Student: One glutamate catches my eye on this target, midway along a helix crowded with other acids. The target is a DUF302 domain-containing protein from Fusibacter, and the binder is a nanobody. Here are the two chains.

Target: MNVNYKIQSHKSFEDTIEDLVESLKEQQFGVLWTFDLKGKLVEKGLDYDRQYTILEVCNPKQALDVLNTNHEAGFFLPCKIIVYEDHGDIYVGMPRPTSLIGLLGDSALISAAETVESSLKTAILKSCEVFNEKDLKHQ

Starting nanobody: QVQLVESGGGLVRTGGSLRLSCAASGSTLRIRRMKWYRQAPGLQREWIATIFSGGVIMYASSVEGRFTGSRENEETVYLYLNNLEPEDTAVYYCEVRYYNSGVPYWGQGTQVTVSS

Folding the sequences together gives this model.
Amino acid sequence: MNVNYKIQSHKSFEDTIEDLVESLKEQQFGVLWTFDLKGKLVEKGLDYDRQYTILEVCNPKQALDVLNTNHEAGFFLPCKIIVYEDHGDIYVGMPRPTSLIGLLGDSALISAAETVESSLKTAILKSCEVFNEKDLKHQ
Amino acid sequence: QVQLVESGGGLVRTGGSLRLSCAASGSTLRIRRMKWYRQAPGLQREWIATIFSGGVIMYASSVEGRFTGSRENEETVYLYLNNLEPEDTAVYYCEVRYYNSGVPYWGQGTQVTVSS
Repeated sequence: MNVNYKIQSHKSFEDTIEDLVESLKEQQFGVLWTFDLKGKLVEKGLDYDRQYTILEVCNPKQALDVLNTNHEAGFFLPCKIIVYEDHGDIYVGMPRPTSLIGLLGDSALISAAETVESSLKTAILKSCEVFNEKDLKHQ
Repeated sequence: QVQLVESGGGLVRTGGSLRLSCAASGSTLRIRRMKWYRQAPGLQREWIATIFSGGVIMYASSVEGRFTGSRENEETVYLYLNNLEPEDTAVYYCEVRYYNSGVPYWGQGTQVTVSS
């Protein structure tokens, strides 16, 4: 059982984030907050040399629906997506909404979690897609 | 040809505020993102903020909470500098990237000087 969903991106760190923001919008998810974790660790004097950004994202209608079903769903809102570098490769990942909802034990939330998860997987996959004809000229 | 013009720099006292602007022109391509950088004398250029095409803004941790970006339109962005300190003294640069282009374009920079 995989708690997380993670895909490698073959784009640059910033192109991946740009395309993720756009694909989230197509799925009716807005980005509420971004956090430059690398920059914060370095500012605090800690040795961290890899790009790492956290995004908090939300579809307000879906959030309202899950909160109306169970107020404690708020423990997992807004949804988190990470974009990070590891050994020169870029990854996009999230904890699966269906895995998080399982921690509450509320079966009434399962269908909503599956819907959110499907939308976020679609956005993440699209953000990591590799080619159009113009990108081939860079190889 | 692409032109990128920063403005709004100047001399301000500690605790003061400025608004920088950056306007891109000269391309029919859609802008992918615009970014703010700064460079203090003797230091490397430092990333400050990225304004993505959808209006989402990422900030460097060093300025989060004090600096605010905004997008007026597709080609013009602002950077509001609040609670300025002498350490914020630098030339502030704008960078633009377009869809379907492999290279960024840079402006000439605008000087910000914060006196004690």

Tutor: That glutamate is target Glu18, with Glu14, Asp15, Asp19 and Glu22 on the same helix. Nearby strands add Val31, Thr34, Asp36 and Thr53. In the starting nanobody, Arg32 and Arg33 of CDR1 face the acids, while Phe52, Ser53, Val56 and Met58 of CDR2 cover the ground between helix and strands. Numbering simply runs along each chain. Everything said here about structure and binding is computed; none of it has been measured.

Student: Start with binder residue 54, in CDR2. Does G54L tend to improve or spoil binding?

Tutor: It is predicted to improve it, so this mutant becomes the current lead. Gly54 has no lasting contact with the target, whereas Leu54 reaches target Val21, Glu22 and Lys25. The likely reason is size: a greasy side chain now covers surface that glycine left bare.

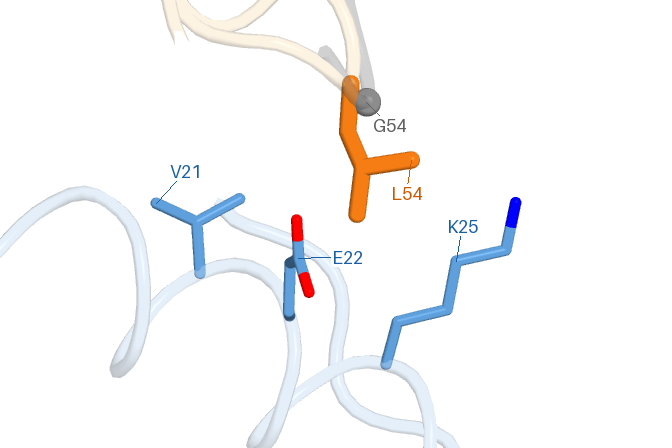
G54L beside target Val21, Glu22 and Lys25, with the old side chain gray, the new one orange and the target's residues blue. Only one of the repeated predictions is pictured each time, with dashes for its possible hydrogen bonds; the text counts only contacts that most of the models share.

Student: Next, L54W in CDR2 together with P104G in CDR3. Is the pair predicted to be an improvement on the current lead?

Tutor: Yes, a predicted improvement, and it is carried forward. Leu54 touched target Val21, Glu22 and Lys25; Trp54 lies against Ile17, Glu18 and Val21 and hydrogen-bonds to Thr34. The binder also settles differently, with Val56 moving from Val21 and Val31 to Thr34. Tryptophan is larger than leucine and can hydrogen-bond, which may help. Residue 104 meets no target residue before or after, so its share is unknown.

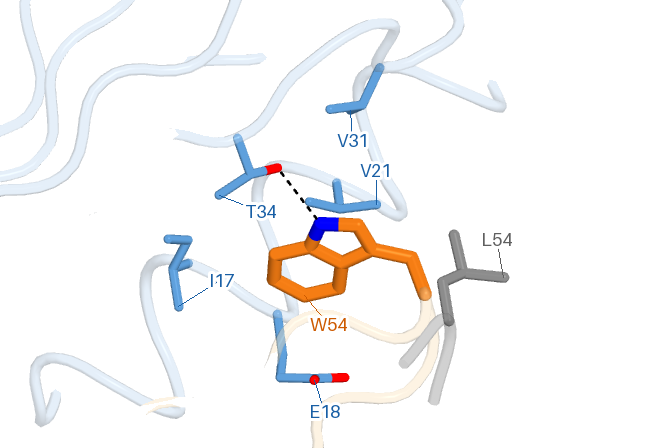
L54W near target Ile17, Glu18, Val21, Val31 and Thr34, with the old binder laid onto the new pose.

Student: Explain what R33M in CDR1 and F52H in CDR2 do to binding when made together.

Tutor: They are predicted to impair it severely, so the current lead stays. In the lead, Arg33 forms salt bridges with target Glu14 and Asp15, and Phe52 rests on Glu14, Ile17 and Glu18. The mutant cannot be placed reliably, so its new contacts can't be read. Methionine has no charge to offer those acids, a plausible part of the loss, but the two substitutions aren't separated.

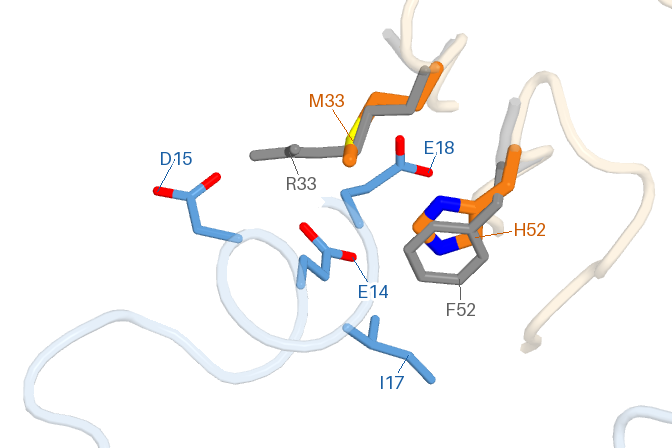
F52H and R33M near target Glu14, Asp15, Ile17 and Glu18, with the variant laid onto the earlier design's pose.

Student: What's the likely effect of R33S and F52Y, at the same two positions?

Tutor: Likely a large loss in predicted binding; the lead is unchanged. The same arginine salt bridges to target Glu14 and Asp15 are at stake, and serine is short and uncharged. Tyrosine is much closer to phenylalanine, yet the mutant again has no trustworthy placement. Losing the positive charge may matter most, though the pair can't prove it.

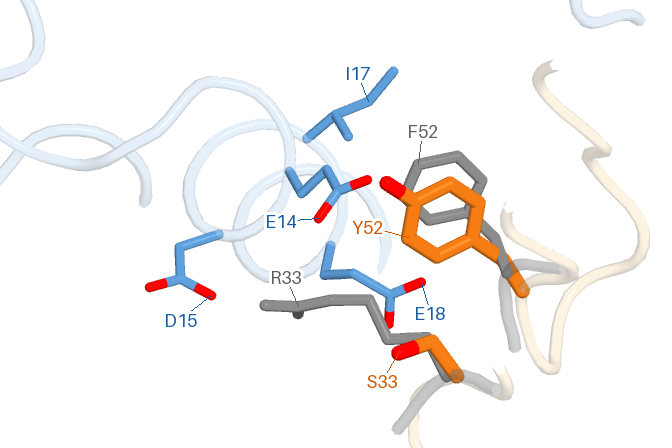
F52Y and R33S near target Glu14, Asp15, Ile17 and Glu18, with the variant laid onto the earlier design's pose.

Student: Evaluate S53G with M58F, both in CDR2, against the current lead.

Tutor: The mutant probably outperforms it, by prediction, and takes over as the lead. Ser53 gives up two hydrogen bonds to target Glu18, one from its backbone and one from its side chain, and Gly53 makes no contact. In return, Arg32 and Arg33 both gain salt bridges to Glu18. Met58 touched Asp36 and Thr53; Phe58 keeps both and adds Thr34. The new charge pairs and the broader aromatic ring may each contribute, but this mutant doesn't divide the credit.

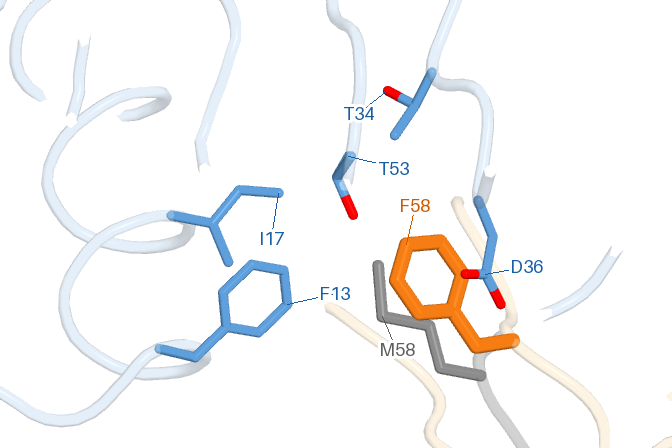
M58F near target Phe13, Ile17, Thr34, Asp36 and Thr53.

Student: Does the pair G53S and W54L, side by side in CDR2, tend to improve or spoil binding?

Tutor: It is predicted to spoil it badly, and the lead stands. Ser53 recovers both hydrogen bonds to target Glu18. Leu54, however, sits on Val21, Glu22 and Lys25, giving up tryptophan's contacts with Ile17, Glu18 and Val31 and its hydrogen bond to Thr34. Leucine's smaller, nonpolar side chain probably can't make up for that, though the two changes are still tangled.

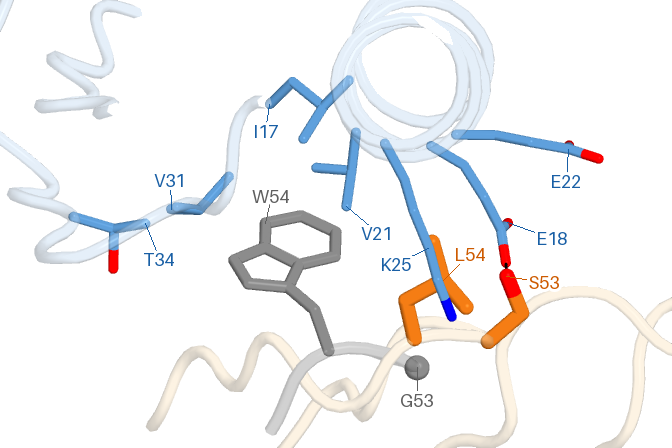
W54L and G53S near target Ile17, Glu18, Val21, Glu22, Lys25, Val31 and Thr34.

Student: Is W54L with F58L, again in CDR2, predicted to be an improvement on the current lead?

Tutor: No, a predicted step backward, so the lead is kept. Leu54 again shifts to target Val21, Glu22 and Lys25. Leu58 holds on to Thr34, Asp36 and Thr53 and even adds Phe35. Meanwhile Arg32 loses its salt bridge to Glu18. Swapping two aromatic rings for smaller side chains may weaken the interface, but neither swap can be blamed alone here.

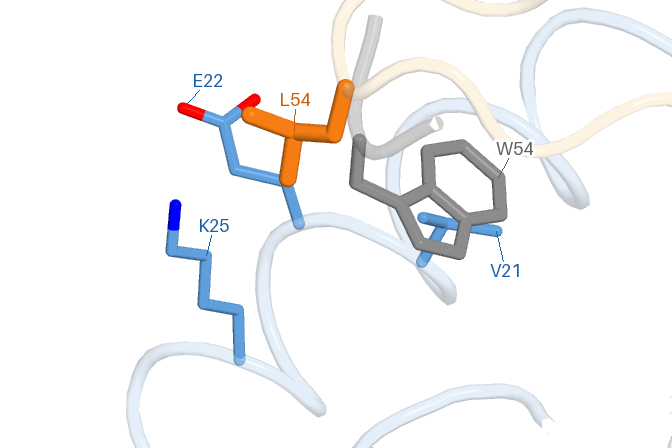
W54L near target Val21, Glu22 and Lys25, with the old binder laid onto the new pose.

Student: Explain what R33Y in CDR1 and F58L in CDR2 do to binding.

Tutor: Together they are predicted to impair it severely; the lead remains. Arg33 has salt bridges to target Glu14, Asp15 and Glu18, and Phe58 touches Thr34, Asp36 and Thr53. The mutant's own contacts are too uncertain to interpret. Tyrosine has bulk but not arginine's positive charge, a probable handicap beside three acids.

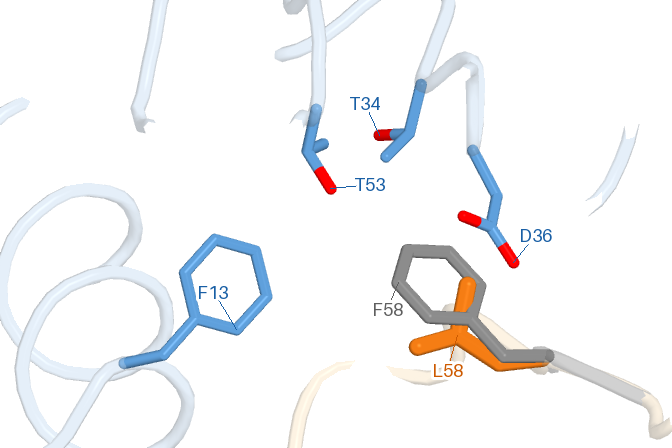
F58L near target Phe13, Thr34, Asp36 and Thr53, with the variant laid onto the earlier design's pose.

Student: What's the likely effect of F58L by itself?

Tutor: Likely a large loss in predicted binding, and the lead holds. Leu58 keeps target Asp36 and picks up Phe13, but leaves Thr34 and Thr53. Arg32 also stops resting against Asp15, though its salt bridge there persists. Leucine's smaller, non-aromatic side chain is a reasonable suspect. Still, Lys35 and Thr50 gain contact with Glu14, so the contacts don't fully explain so large a drop.

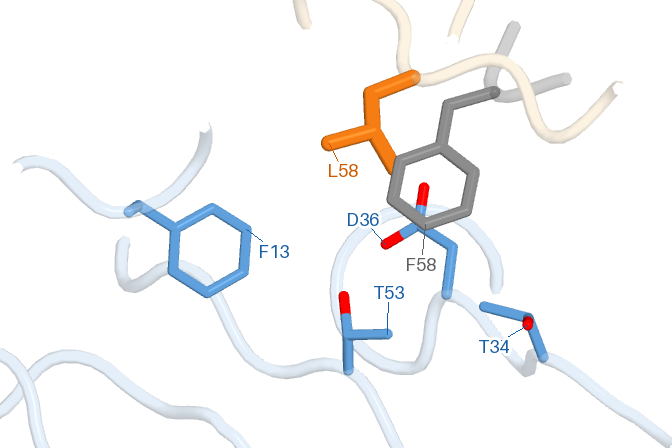
F58L near target Phe13, Thr34, Asp36 and Thr53.

Student: Evaluate I57V plus F58L, neighbours in CDR2, against the current lead.

Tutor: The mutant probably underperforms it by a wide predicted margin, so nothing is carried forward. Ile57 has no stable contact with the target, and Val57 only grazes Asp36. Leu58 behaves as it does alone, trading Thr34 and Thr53 for Phe13. Binder Glu64 also comes near target Asp36, and two negative charges should repel. I57V offers no visible rescue.

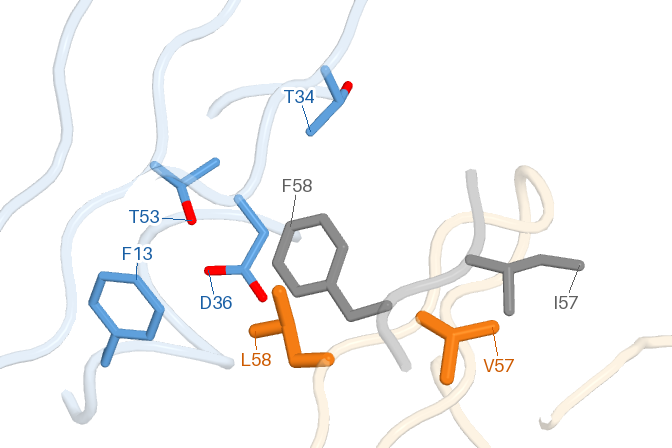
F58L and I57V near target Phe13, Thr34, Asp36 and Thr53.

Student: Does W54L alone tend to improve or spoil binding?

Tutor: It is predicted to spoil it badly, leaving the lead in place. Trp54 covers target Ile17, Glu18, Val21 and Val31 and hydrogen-bonds to Thr34. Leu54 gives a mutant with no dependable placement, so there is nothing to compare contact by contact. Leucine is smaller and cannot hydrogen-bond through its side chain, which fits the loss.

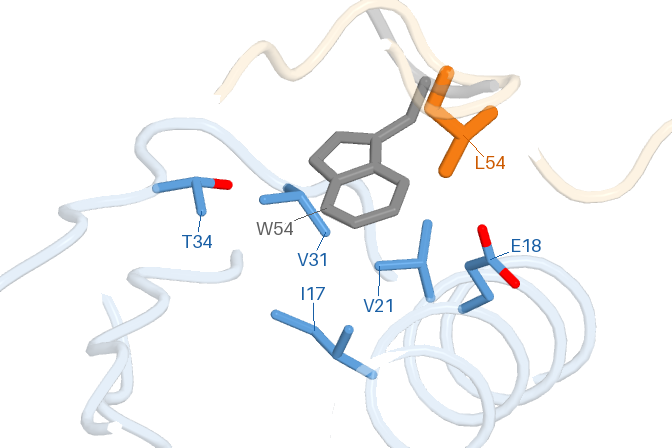
W54L near target Ile17, Glu18, Val21, Val31 and Thr34, with the variant laid onto the earlier design's pose.

Student: Is R32H in CDR1 with Y99N in CDR3 predicted to be an improvement on the current lead?

Tutor: No, a large predicted step backward; the lead stays. Arg32 forms salt bridges with target Asp15, Glu18 and Asp19, while Tyr99 only skims Glu18, Asp19 and Glu22. The mutant's position is unclear. Histidine is usually mostly neutral near physiological pH, so weaker charge pairing is the likelier cause, but Y99N can't be excluded.

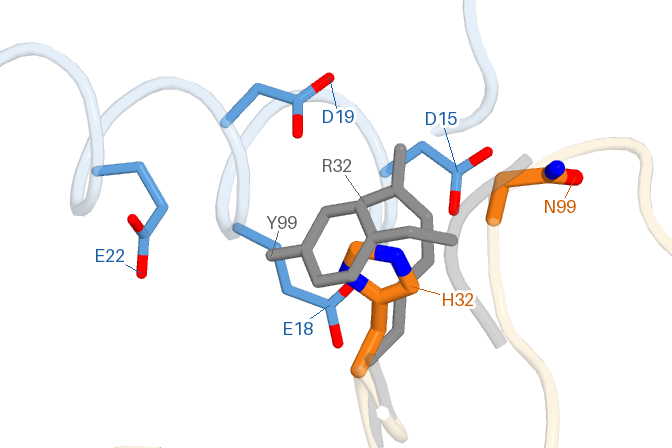
R32H and Y99N near target Asp15, Glu18, Asp19 and Glu22, with the variant laid onto the earlier design's pose.

Student: Explain what G53S alone does to binding.

Tutor: It is predicted to impair it, so glycine stays in the lead. Ser53 regains its backbone and side-chain hydrogen bonds to target Glu18, but Arg32 and Arg33 both lose their salt bridges to that residue. Those two charge pairs are probably worth more than the hydrogen bonds replacing them.

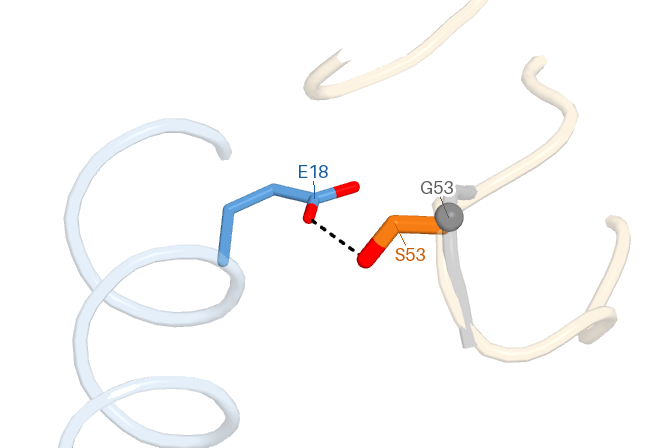
G53S beside target Glu18.

Student: What's the likely effect of F52V, in CDR2?

Tutor: Likely a large loss in predicted binding, with the lead unchanged. Phe52 lies over target Glu14 and Glu18, and the valine mutant can't be positioned with any assurance. Valine is much smaller and has no ring, so it probably leaves that stretch of helix poorly covered.

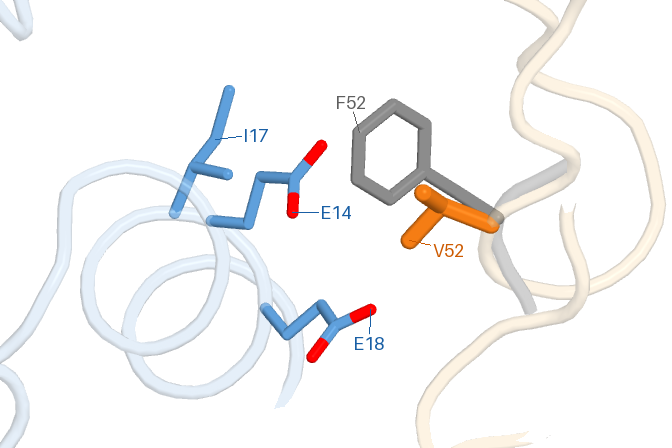
F52V near target Glu14, Ile17 and Glu18, with the variant laid onto the earlier design's pose.

Student: Evaluate I31V with R33Y, both in CDR1, against the current lead.

Tutor: The mutant probably underperforms it, again by a large predicted margin, and is dropped. Ile31 makes no lasting target contact, whereas Arg33 pairs with target Glu14, Asp15 and Glu18. The mutant's placement is unreliable. Removing arginine's charge is the more plausible cause, though I31V came with it.

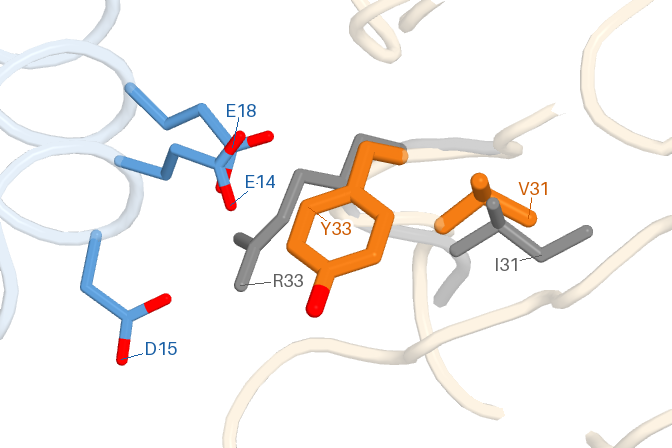
R33Y and I31V near target Glu14, Asp15 and Glu18, with the variant laid onto the earlier design's pose.

Student: Does F58M tend to improve or spoil binding?

Tutor: It is predicted to spoil it, and the lead is retained. Met58 keeps target Asp36 and Thr53 but loses Thr34, while Phe52 gains Ile17. Methionine lacks the flat aromatic ring, which probably suits this patch better.

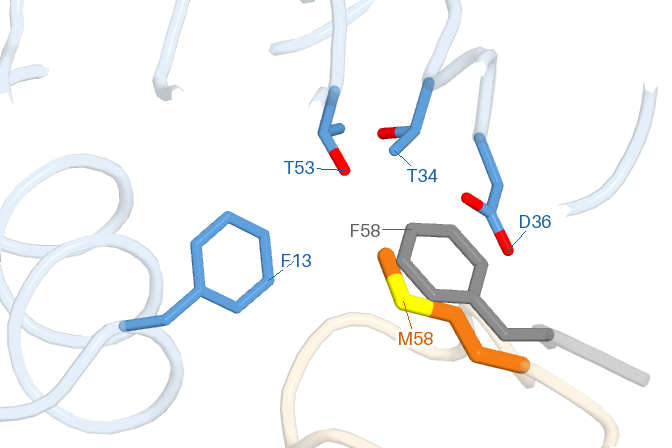
F58M near target Phe13, Thr34, Asp36 and Thr53.

Student: Is W54Y with F58L predicted to be an improvement on the current lead?

Tutor: No, a predicted step backward, so the lead stands. Tyr54 meets target Glu22 and Lys25 instead of tryptophan's partners, including Thr34. Leu58 keeps Thr34, Asp36 and Thr53, but Arg32 and Arg33 lose their salt bridges to Glu18. Tyrosine is aromatic yet smaller than tryptophan, and seems not to fill its place; F58L may share the blame.

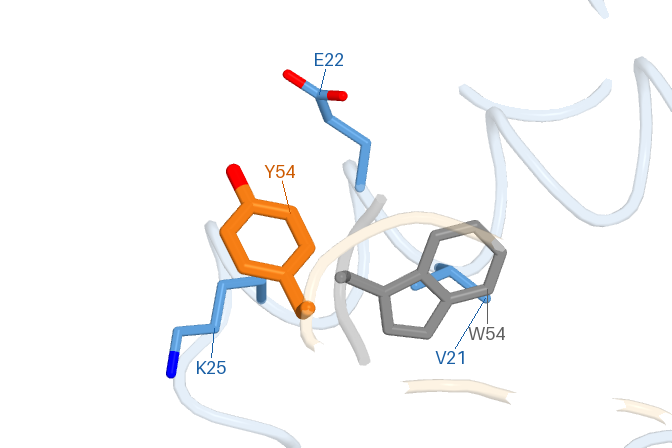
W54Y near target Val21, Glu22 and Lys25, with the old binder laid onto the new pose.

Student: Explain what F52Y and F58M do to binding together.

Tutor: They are predicted to impair it, and the lead is kept. Tyr52 retains phenylalanine's contacts with target Glu14 and Glu18. Met58 retains only Asp36, losing Thr34 and Thr53. That reduced coverage at 58 is the likelier reason, since F58M alone is also predicted to lose.

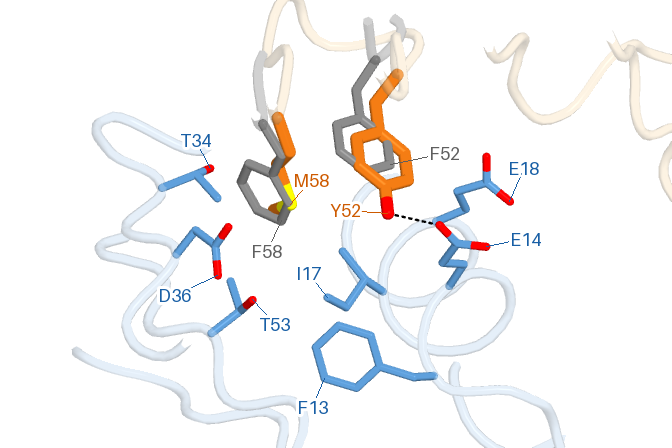
F58M and F52Y near target Phe13, Glu14, Ile17, Glu18, Thr34, Asp36 and Thr53.

Student: So which design comes out best?

Tutor: The one with S53G, G54W, M58F and P104G relative to the start. It is predicted to bind far better than the starting nanobody, though its modelled interface earns only moderate confidence.

Best design: QVQLVESGGGLVRTGGSLRLSCAASGSTLRIRRMKWYRQAPGLQREWIATIFGWGVIFYASSVEGRFTGSRENEETVYLYLNNLEPEDTAVYYCEVRYYNSGVGYWGQGTQVTVSS

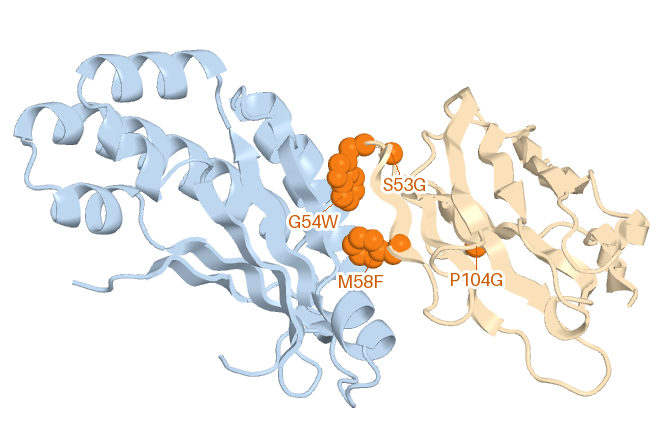
The whole final complex, target pale blue and binder pale orange, with the side chains that differ from the start as orange spheres.

Student: What does this target want from a binder?

Tutor: The predictions favor positive charge against the acidic helix. Arg33 faces target Glu14, Asp15 and Glu18, and Arg32 faces Asp15, Glu18 and Asp19. Every mutant lacking either arginine falls far behind, though always with a second substitution aboard.

In CDR2, they favor large aromatics. Trp54 bridges helix and strands; leucine there beats glycine early on, but losing tryptophan for leucine alone costs a lot. Phe58 suits Thr34, Asp36 and Thr53 better than leucine or methionine. Phe52 should not shrink to valine, while tyrosine there is never tested alone. At 53, glycine is favored over serine, whose extra hydrogen bonds come at the expense of arginine salt bridges.

Avoid trading charge or aromatic surface for small neutral side chains, and avoid placing acids near the target's own: binder Glu64 still sits uncomfortably close to target Glu43. The value of P104G remains open.